The target is a PF11042 family protein from Leptospira, or possibly one domain of it.

Target sequence: MGNQSSAQFHQFFIEIKKHKKVWTLQDESGFPSPITVSGKRAMPFWSSLNRVQTVIDHVDAYSLFKTYEISFQNFMDRWLPGLKNDNLLVGIIGPDPKRPGMIITLPTNTRI

Starting nanobody, numbered sequentially along the chain: EVQLVESGGGLVQAGGSLRLSCVASGISSSLNFAAWYRQPPGNERDWVATIFSLGTLYADSVKGRFTVSRDNAKNTLYLQMNSLEPEDTATYYCWDFDRDIWGQGTLVTVSS

Backbone model:
Amino acid sequence: MGNQSSAQFHQFFIEIKKHKKVWTLQDESGFPSPITVSGKRAMPFWSSLNRVQTVIDHVDAYSLFKTYEISFQNFMDRWLPGLKNDNLLVGIIGPDPKRPGMIITLPTNTRI
Amino acid sequence: EVQLVESGGGLVQAGGSLRLSCVASGISSSLNFAAWYRQPPGNERDWVATIFSLGTLYADSVKGRFTVSRDNAKNTLYLQMNSLEPEDTATYYCWDFDRDIWGQGTLVTVSS
């Protein structure tokens, strides 16, 4: 059964619209962009502050990170366009802890 | 009241093509942020493709084979499906982000 989980995309975007916020995390070096299985880097975003804090609290690699809040408007208008320009993938992690995050690839050519 | 109506489904042989349509009706019928999902028999609804302000996004399983597009004059979202496989068999649903509404779906059956 190799089906992609359907709920993450819908849940993530509805949640960030509802809360008007999205979260990532940062340390003194900046924002993480770990390498994915494709070999490209992805920056992670969460629709739930509690899930970000759980990562900081329970994952040793992120224990020195702090949550970083982004407004929904800035996420859509500044962050996503910036990540696209930087050729970074976008990891989205919804509220359901039983589901893995999704990696989405922003289109590389938006200057039409 | 806004409604979404999908059409264009049917029976097609593997390797074939279909184009699905989703017509939005109602007061504000623009589909500025909209997506296609599909629900295979006996399975959860899976994300397929999204069109929004930064362009188009695709699930890995359909990249290169499916193309989402929009005709704002007709308030219609399209899904062009090429190189269809039996695993693409599903009921396909249109989703509008702004109103969080779904259509009733259109059945696509891909036979080998």

All structures and outcomes described here are computed, and none has been measured.

## Mutant 1: F33W, W95D, D98S

These swaps are together predicted to be very harmful. In the starting binder, F33 of CDR1 lies against target F9, F13 and M76. In CDR3, W95 covers target F9, H10 and I14, and D98 makes a backbone hydrogen bond to target K17. The mutant cannot be placed reliably. Burying aspartate against nonpolar side chains is a plausible cost, but the swaps cannot be judged separately.

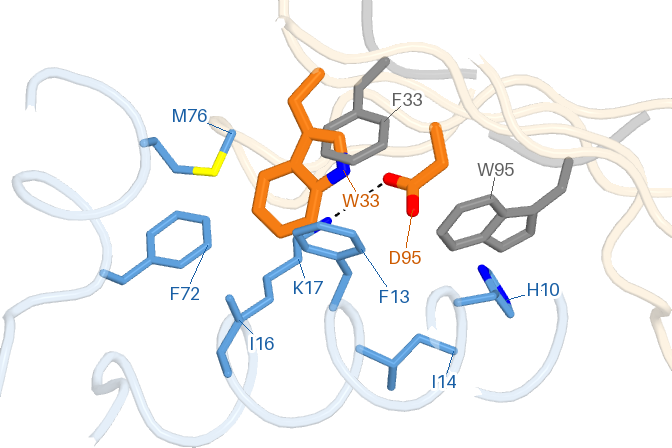
F33W and W95D near target H10, F13, I14 and M76, with old side chains in gray, new ones in orange and target residues in blue. In every panel, a dashed line is a polar contact in that particular model; the text follows the consensus of the predictions, so the two can differ.

## Mutant 2: T56W

The modelled interaction gets weaker with T56W. The CDR2 threonine only grazes target P107, whereas tryptophan packs against target P107, T110 and R111. Meanwhile, CDR3 loses the packing of W95 on target F9 and F97 on target I14, and the hydrogen bond from D100 to target H10. The new peripheral contacts seem to come at the expense of the helical face.

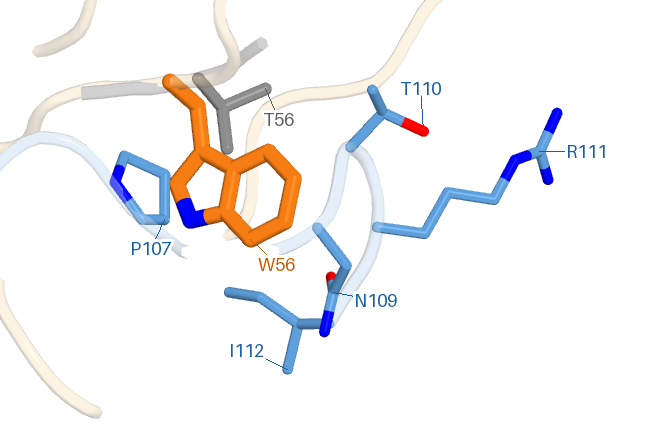
T56W beside target P107, T110 and R111.

## Mutant 3: G55Y

G55Y is predicted to be very harmful. This CDR2 glycine sits just within reach of target P107, and the tyrosine version has no dependable binding mode. The ring may lack room, or the loop may need a backbone shape that glycine adopts more easily.

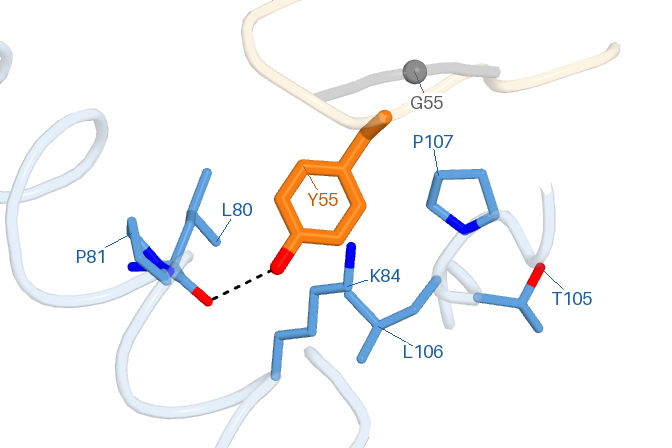
G55Y near target L80, P81, K84 and P107.

## Mutant 4: L54R, T56S, F97L

With these swaps the modelled interaction gets much weaker. Binder L54, in CDR2, rests on target L80 and P81 and makes a backbone hydrogen bond to target K84, while T56 is marginal. Binder F97, in CDR3, fits among target F13, I14, K17 and F72, with a backbone hydrogen bond to K17. Both nonpolar anchors change at once, and no reliable pose emerges to show which matters more.

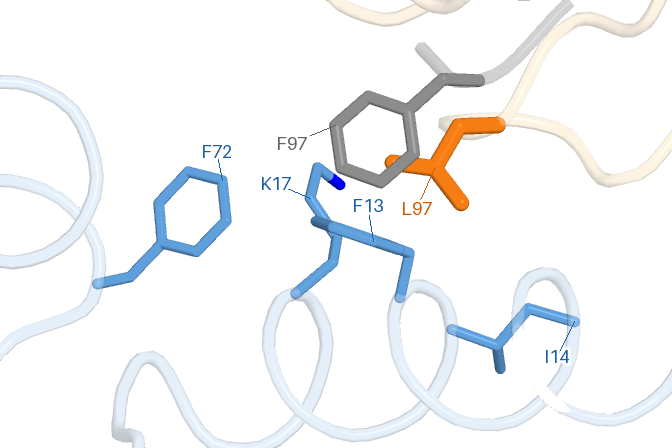
F97L among target F13, I14, K17 and F72.

## Mutant 5: L54G, F97R, D98G

This combination is predicted to be very harmful. Glycine removes the side chain that met target L80 and P81, and arginine puts a positive charge where a ring met target F13 and F72, close to target K17. Glycines at binder positions 54 and 98 could also loosen their loops. The mutant's placement is uncertain, so these remain possibilities.

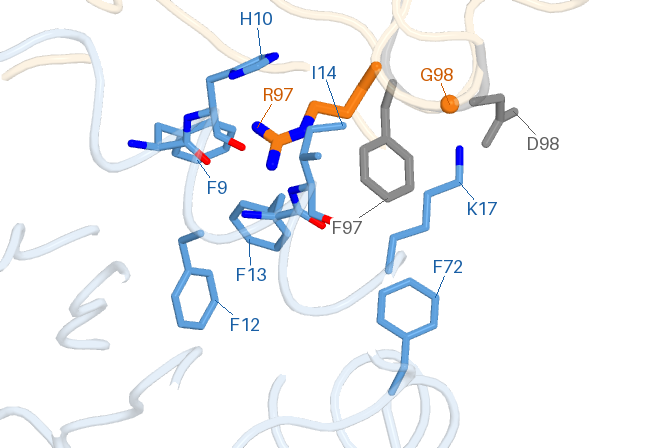
F97R and D98G near target F13, I14, K17 and F72, with the mutant laid onto the earlier design's pose.

## Mutant 6: F33R, F52L, D100G

The modelled interaction becomes far weaker when these swaps are combined. Binder F33 and F52 both lean on target M76, with F33 also reaching target F9 and F13. Binder D100 hydrogen-bonds to target H10 and touches target I14. No convincing complex forms. Trading aromatic rings for a charge and a smaller side chain probably suits this greasy surface poorly, though the D100 swap may contribute.

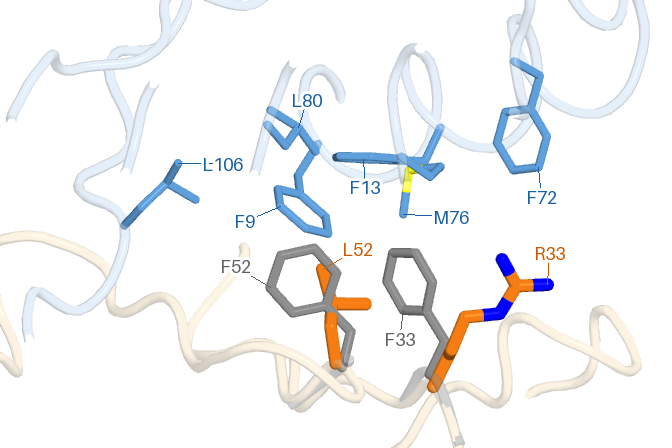
F33R and F52L near target F9, F13, M76 and L80, with the mutant laid onto the earlier design's pose.

## Mutant 7: T56L, L57F, A59L

Enlarging these CDR2 residues is predicted to be harmful. Binder L57 originally nestles against target F9, I104 and L106, while T56 and A59 merely brush target P107 and Q4, respectively. Crowding is conceivable, but the mutant's pose is too uncertain to confirm it.

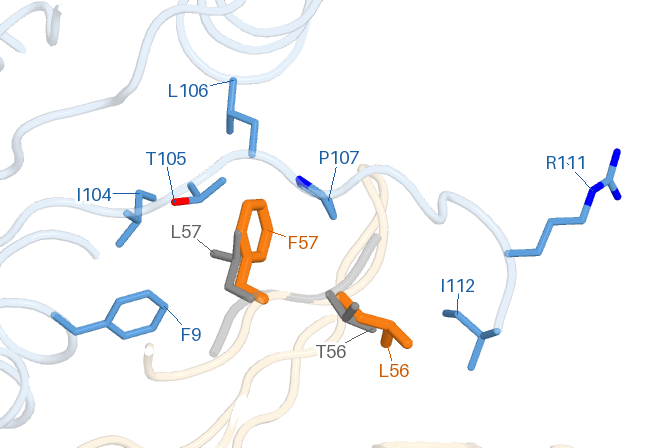
L57F and T56L near target F9, I104, L106 and P107.

## Mutant 8: F97L

On its own, F97L makes the modelled interaction much weaker. The phenylalanine's place among target F13, I14, K17 and F72 gives way to no well-defined pose. Leucine is still hydrophobic, so the site appears to need the reach or flat face of a ring. This swap could alone account for the outcome of mutant 4.

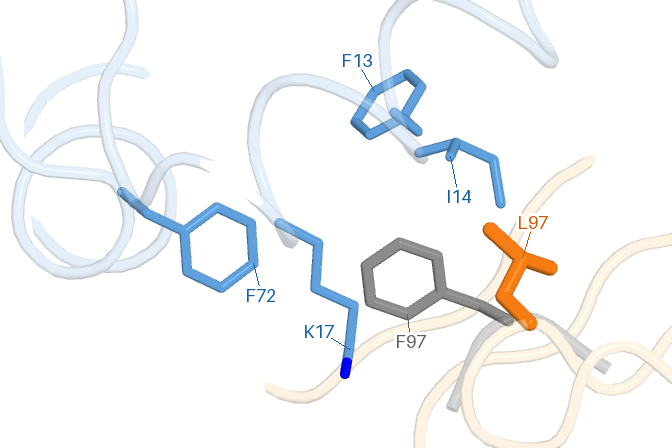
F97L beside target F13, I14, K17 and F72.

## Mutant 9: A59P

A59P is predicted to be helpful, and this mutant becomes the current lead. Alanine skims target Q4, and proline makes no lasting target contact. The gains are in the binder's framework, where Y37 now hydrogen-bonds to target H10 and W47 makes a backbone hydrogen bond to target S6. Binder R45 loses its bond to that serine, and binder F33 and T50 stop packing on target F9. Proline restricts the backbone, so it may act indirectly by adjusting how the framework sits.

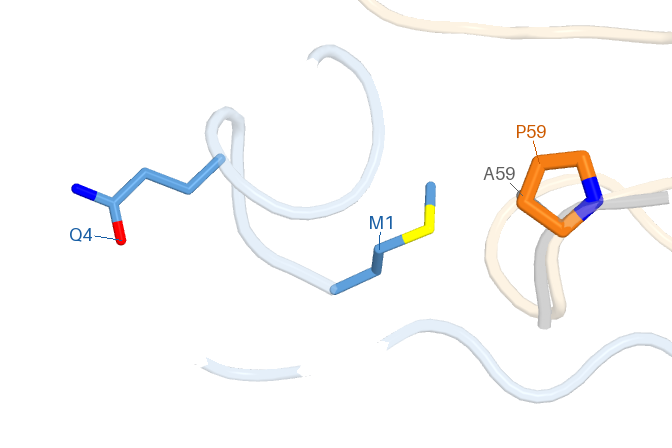
A59P near target M1 and Q4.

## Mutant 10: F97Y

Added to the current lead, F97Y weakens the modelled interaction. Phenylalanine contacts target F13, K17 and F72, whereas tyrosine lies on F13 and I14 and lacks the backbone bond to K17. The binder shifts, bringing its F33 to target F72. Its L54 leaves target L80, P81 and K84 for target D77. A leucine beside an acidic residue may be a poor match in this new pose.

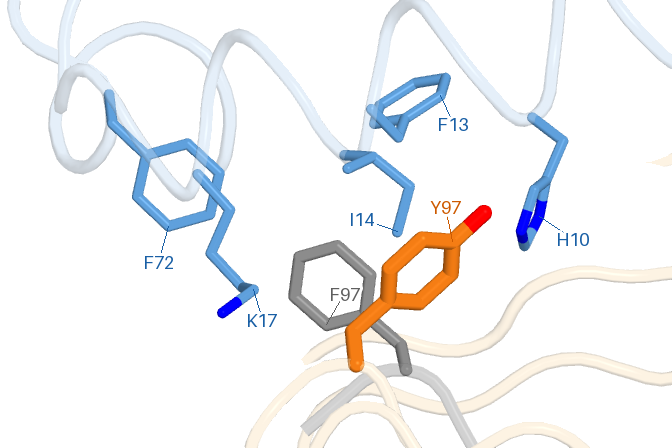
F97Y near target F13, I14, K17 and F72.

## Mutant 11: L54K

L54K, made alone on the current lead, is predicted to be harmful. Lysine gives up the leucine's contacts with target L80, P81 and K84 and settles against target D77. The pose moves, and binder F52 picks up target L80. Lysine complements the aspartate's charge, but here that apparently does not repay the lost contacts.

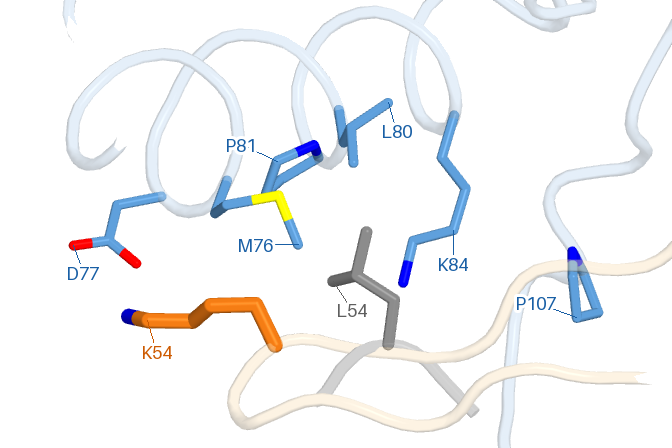
L54K near target D77, L80, P81 and K84.

## Mutant 12: Y58L

The modelled interaction gets weaker with Y58L. Neither side chain at this CDR2 position holds a contact with the target, and the only change is new packing of binder W47 on target S6. The contacts do not explain the result.

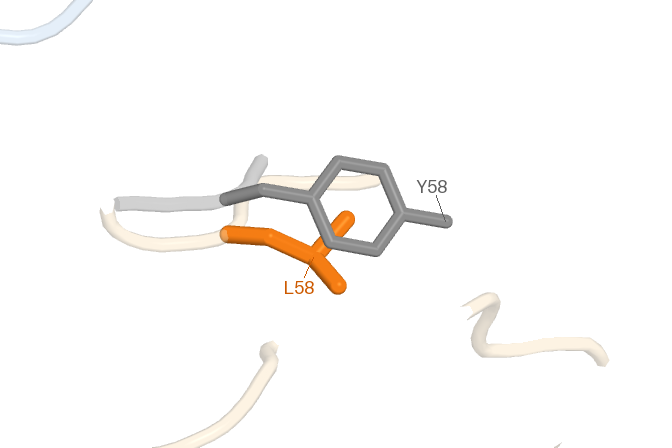
Y58L, with no target residue close enough to be drawn.

## Mutant 13: L54G, L57S, R99N

These swaps are jointly predicted to be very harmful. Binder L54 and L57 pack on target L80 and P81 and on target I104 and L106, respectively, but their replacements only brush target T105, P107 and N109. Binder position 99 stays at the edge of target K17. In the shifted pose, framework contacts appear with target N3, S6 and F9, yet binder Y37 loses target H10 and binder F52 loses target M76. Stripping nonpolar bulk from CDR2 is a likely contributor.

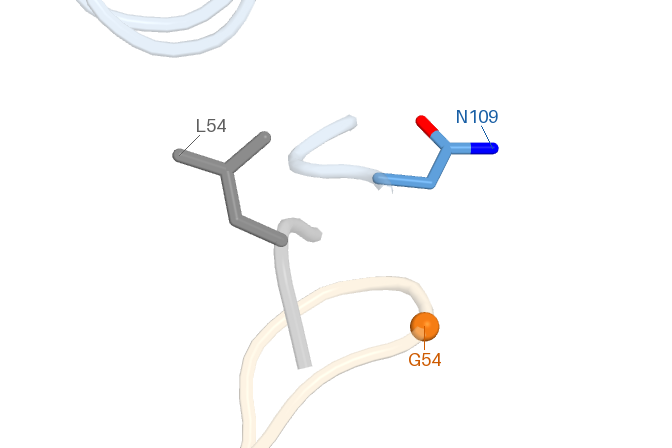
L54G near target N109, with the old binder laid onto the new pose.

## Mutant 14: L54Y, P59I, D100L

Together these swaps leave the modelled interaction far weaker. They replace the binder's leucine on target L80 and P81, its proline from mutant 9, and its aspartate beside target I14. The new side chains offer ample nonpolar surface, yet no trustworthy pose results, and the responsible swap cannot be identified.

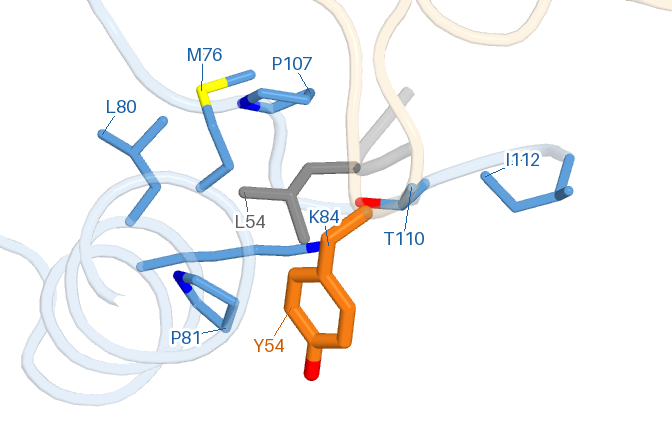
L54Y near target L80, P81, K84 and P107.

## Mutant 15: L54K, F97Y, D100E

This set is predicted to be helpful, and it joins A59P in the current lead. The pose shifts so that binder K54 meets target D77 and P81, Y97 lies on target F13 and I14, and E100 lets go of target I14. Binder F33 gains target K17 and F72, and binder F52 gains target L80, covering sites vacated by positions 97 and 54. Binder D98 loses its backbone bond to target K17.

L54K and F97Y are each predicted to be harmful alone, but each brings position 54 to target D77. They may therefore favor the same pose, in which lysine suits the nearby acid better than leucine does. D100E is never tested alone, so its share is unknown.

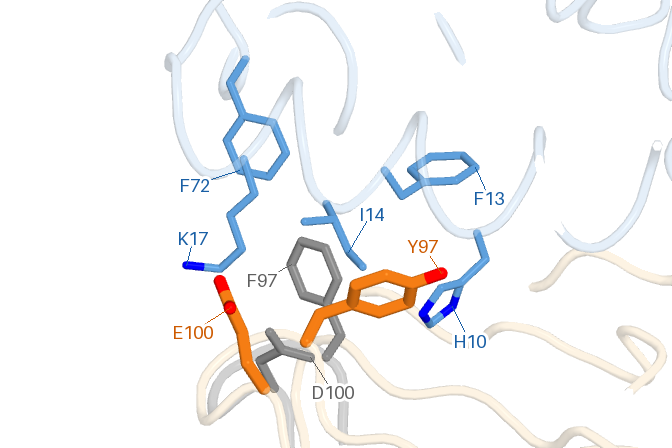
F97Y and D100E near target H10, F13, I14 and K17.

## Mutant 16: P59Y

P59Y is predicted to be harmless, leaving the modelled interaction about the same, and the current lead keeps its proline. Tyrosine reaches target M102, where proline has no steady contact. Proline is thus not uniquely suitable here, and the added contact may simply offset lost rigidity.

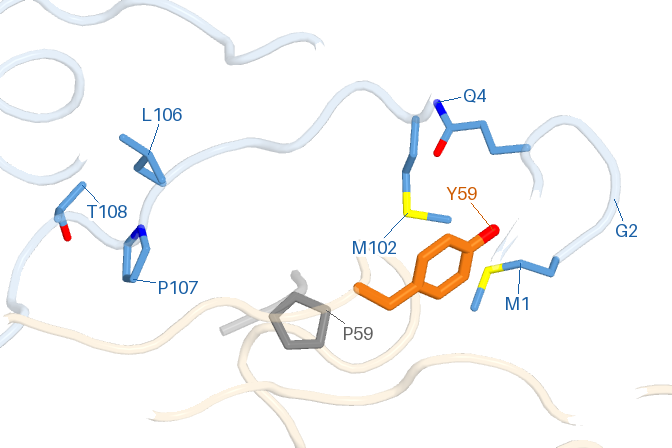
P59Y near target Q4 and M102.

## Mutant 17: Y97L

With Y97L, the modelled interaction gets much weaker. Tyrosine spans target F13 and I14, whereas leucine keeps only I14, and the binder moves. As in mutant 8, the result suggests that this position needs an aromatic ring against target F13.

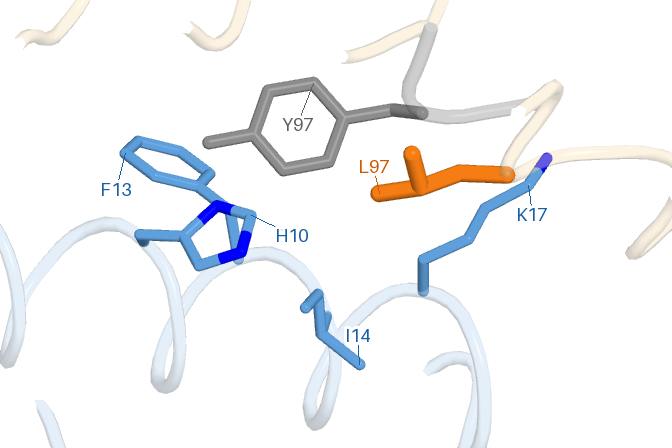
Y97L beside target F13, I14 and K17.

## Mutant 18: T50S

T50S is predicted to be harmful. Both threonine and serine at this CDR2 position only graze target F9, and binder D46 gains a contact with target N3. These contacts offer no clear explanation, although the missing methyl group could matter within the binder.

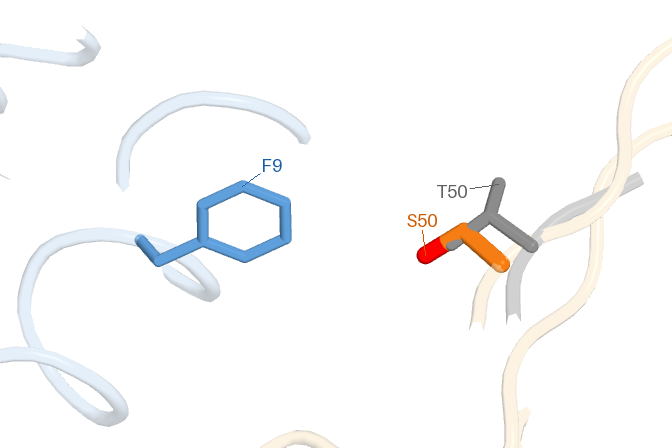
T50S beside target F9.

## What the target wants

The best design is mutant 15, carrying L54K, A59P, F97Y and D100E. Its modelled interaction is much stronger than that of the starting nanobody, although the predicted interface is only moderately certain.

Final sequence: EVQLVESGGGLVQAGGSLRLSCVASGISSSLNFAAWYRQPPGNERDWVATIFSKGTLYPDSVKGRFTVSRDNAKNTLYLQMNSLEPEDTATYYCWDYDREIWGQGTLVTVSS

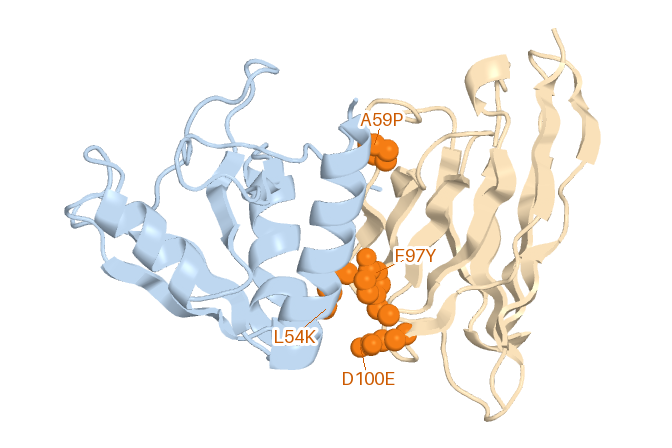
The final complex, with the target in pale blue, the binder in pale orange and side chains that differ from the start as orange spheres.

The predictions favor aromatic coverage of the target's helical surface. Binder Y97 lies on target F13 and I14, and W95 on target H10 and I14. Binder F33 spans target F13, K17, F72 and M76, F52 covers target M76 and L80, and L57 adds nonpolar contact with target F13. The framework contributes too, with W47 on target S6 and F9, W102 on target H10, and Y37 hydrogen-bonded to that histidine. The case for a ring is clearest at binder position 97, since the other rings named here are changed only in combinations or not at all.

Complementary charges flank this core. Binder D98 forms a salt bridge with target K17, and binder K54 sits by target D77, though lysine is favored only in the company of Y97 and E100. Binder position 59 accepts proline or tyrosine, and T50 and Y58 are best retained despite little or no direct contact.

The predictions argue against leucine at binder position 97, bulky rings at 55 or 56, and combinations that put charges in place of the central aromatics or strip down the CDR2 side chains. They favor swaps that suit a shared pose and keep target H10, F13, I14 and M76 covered.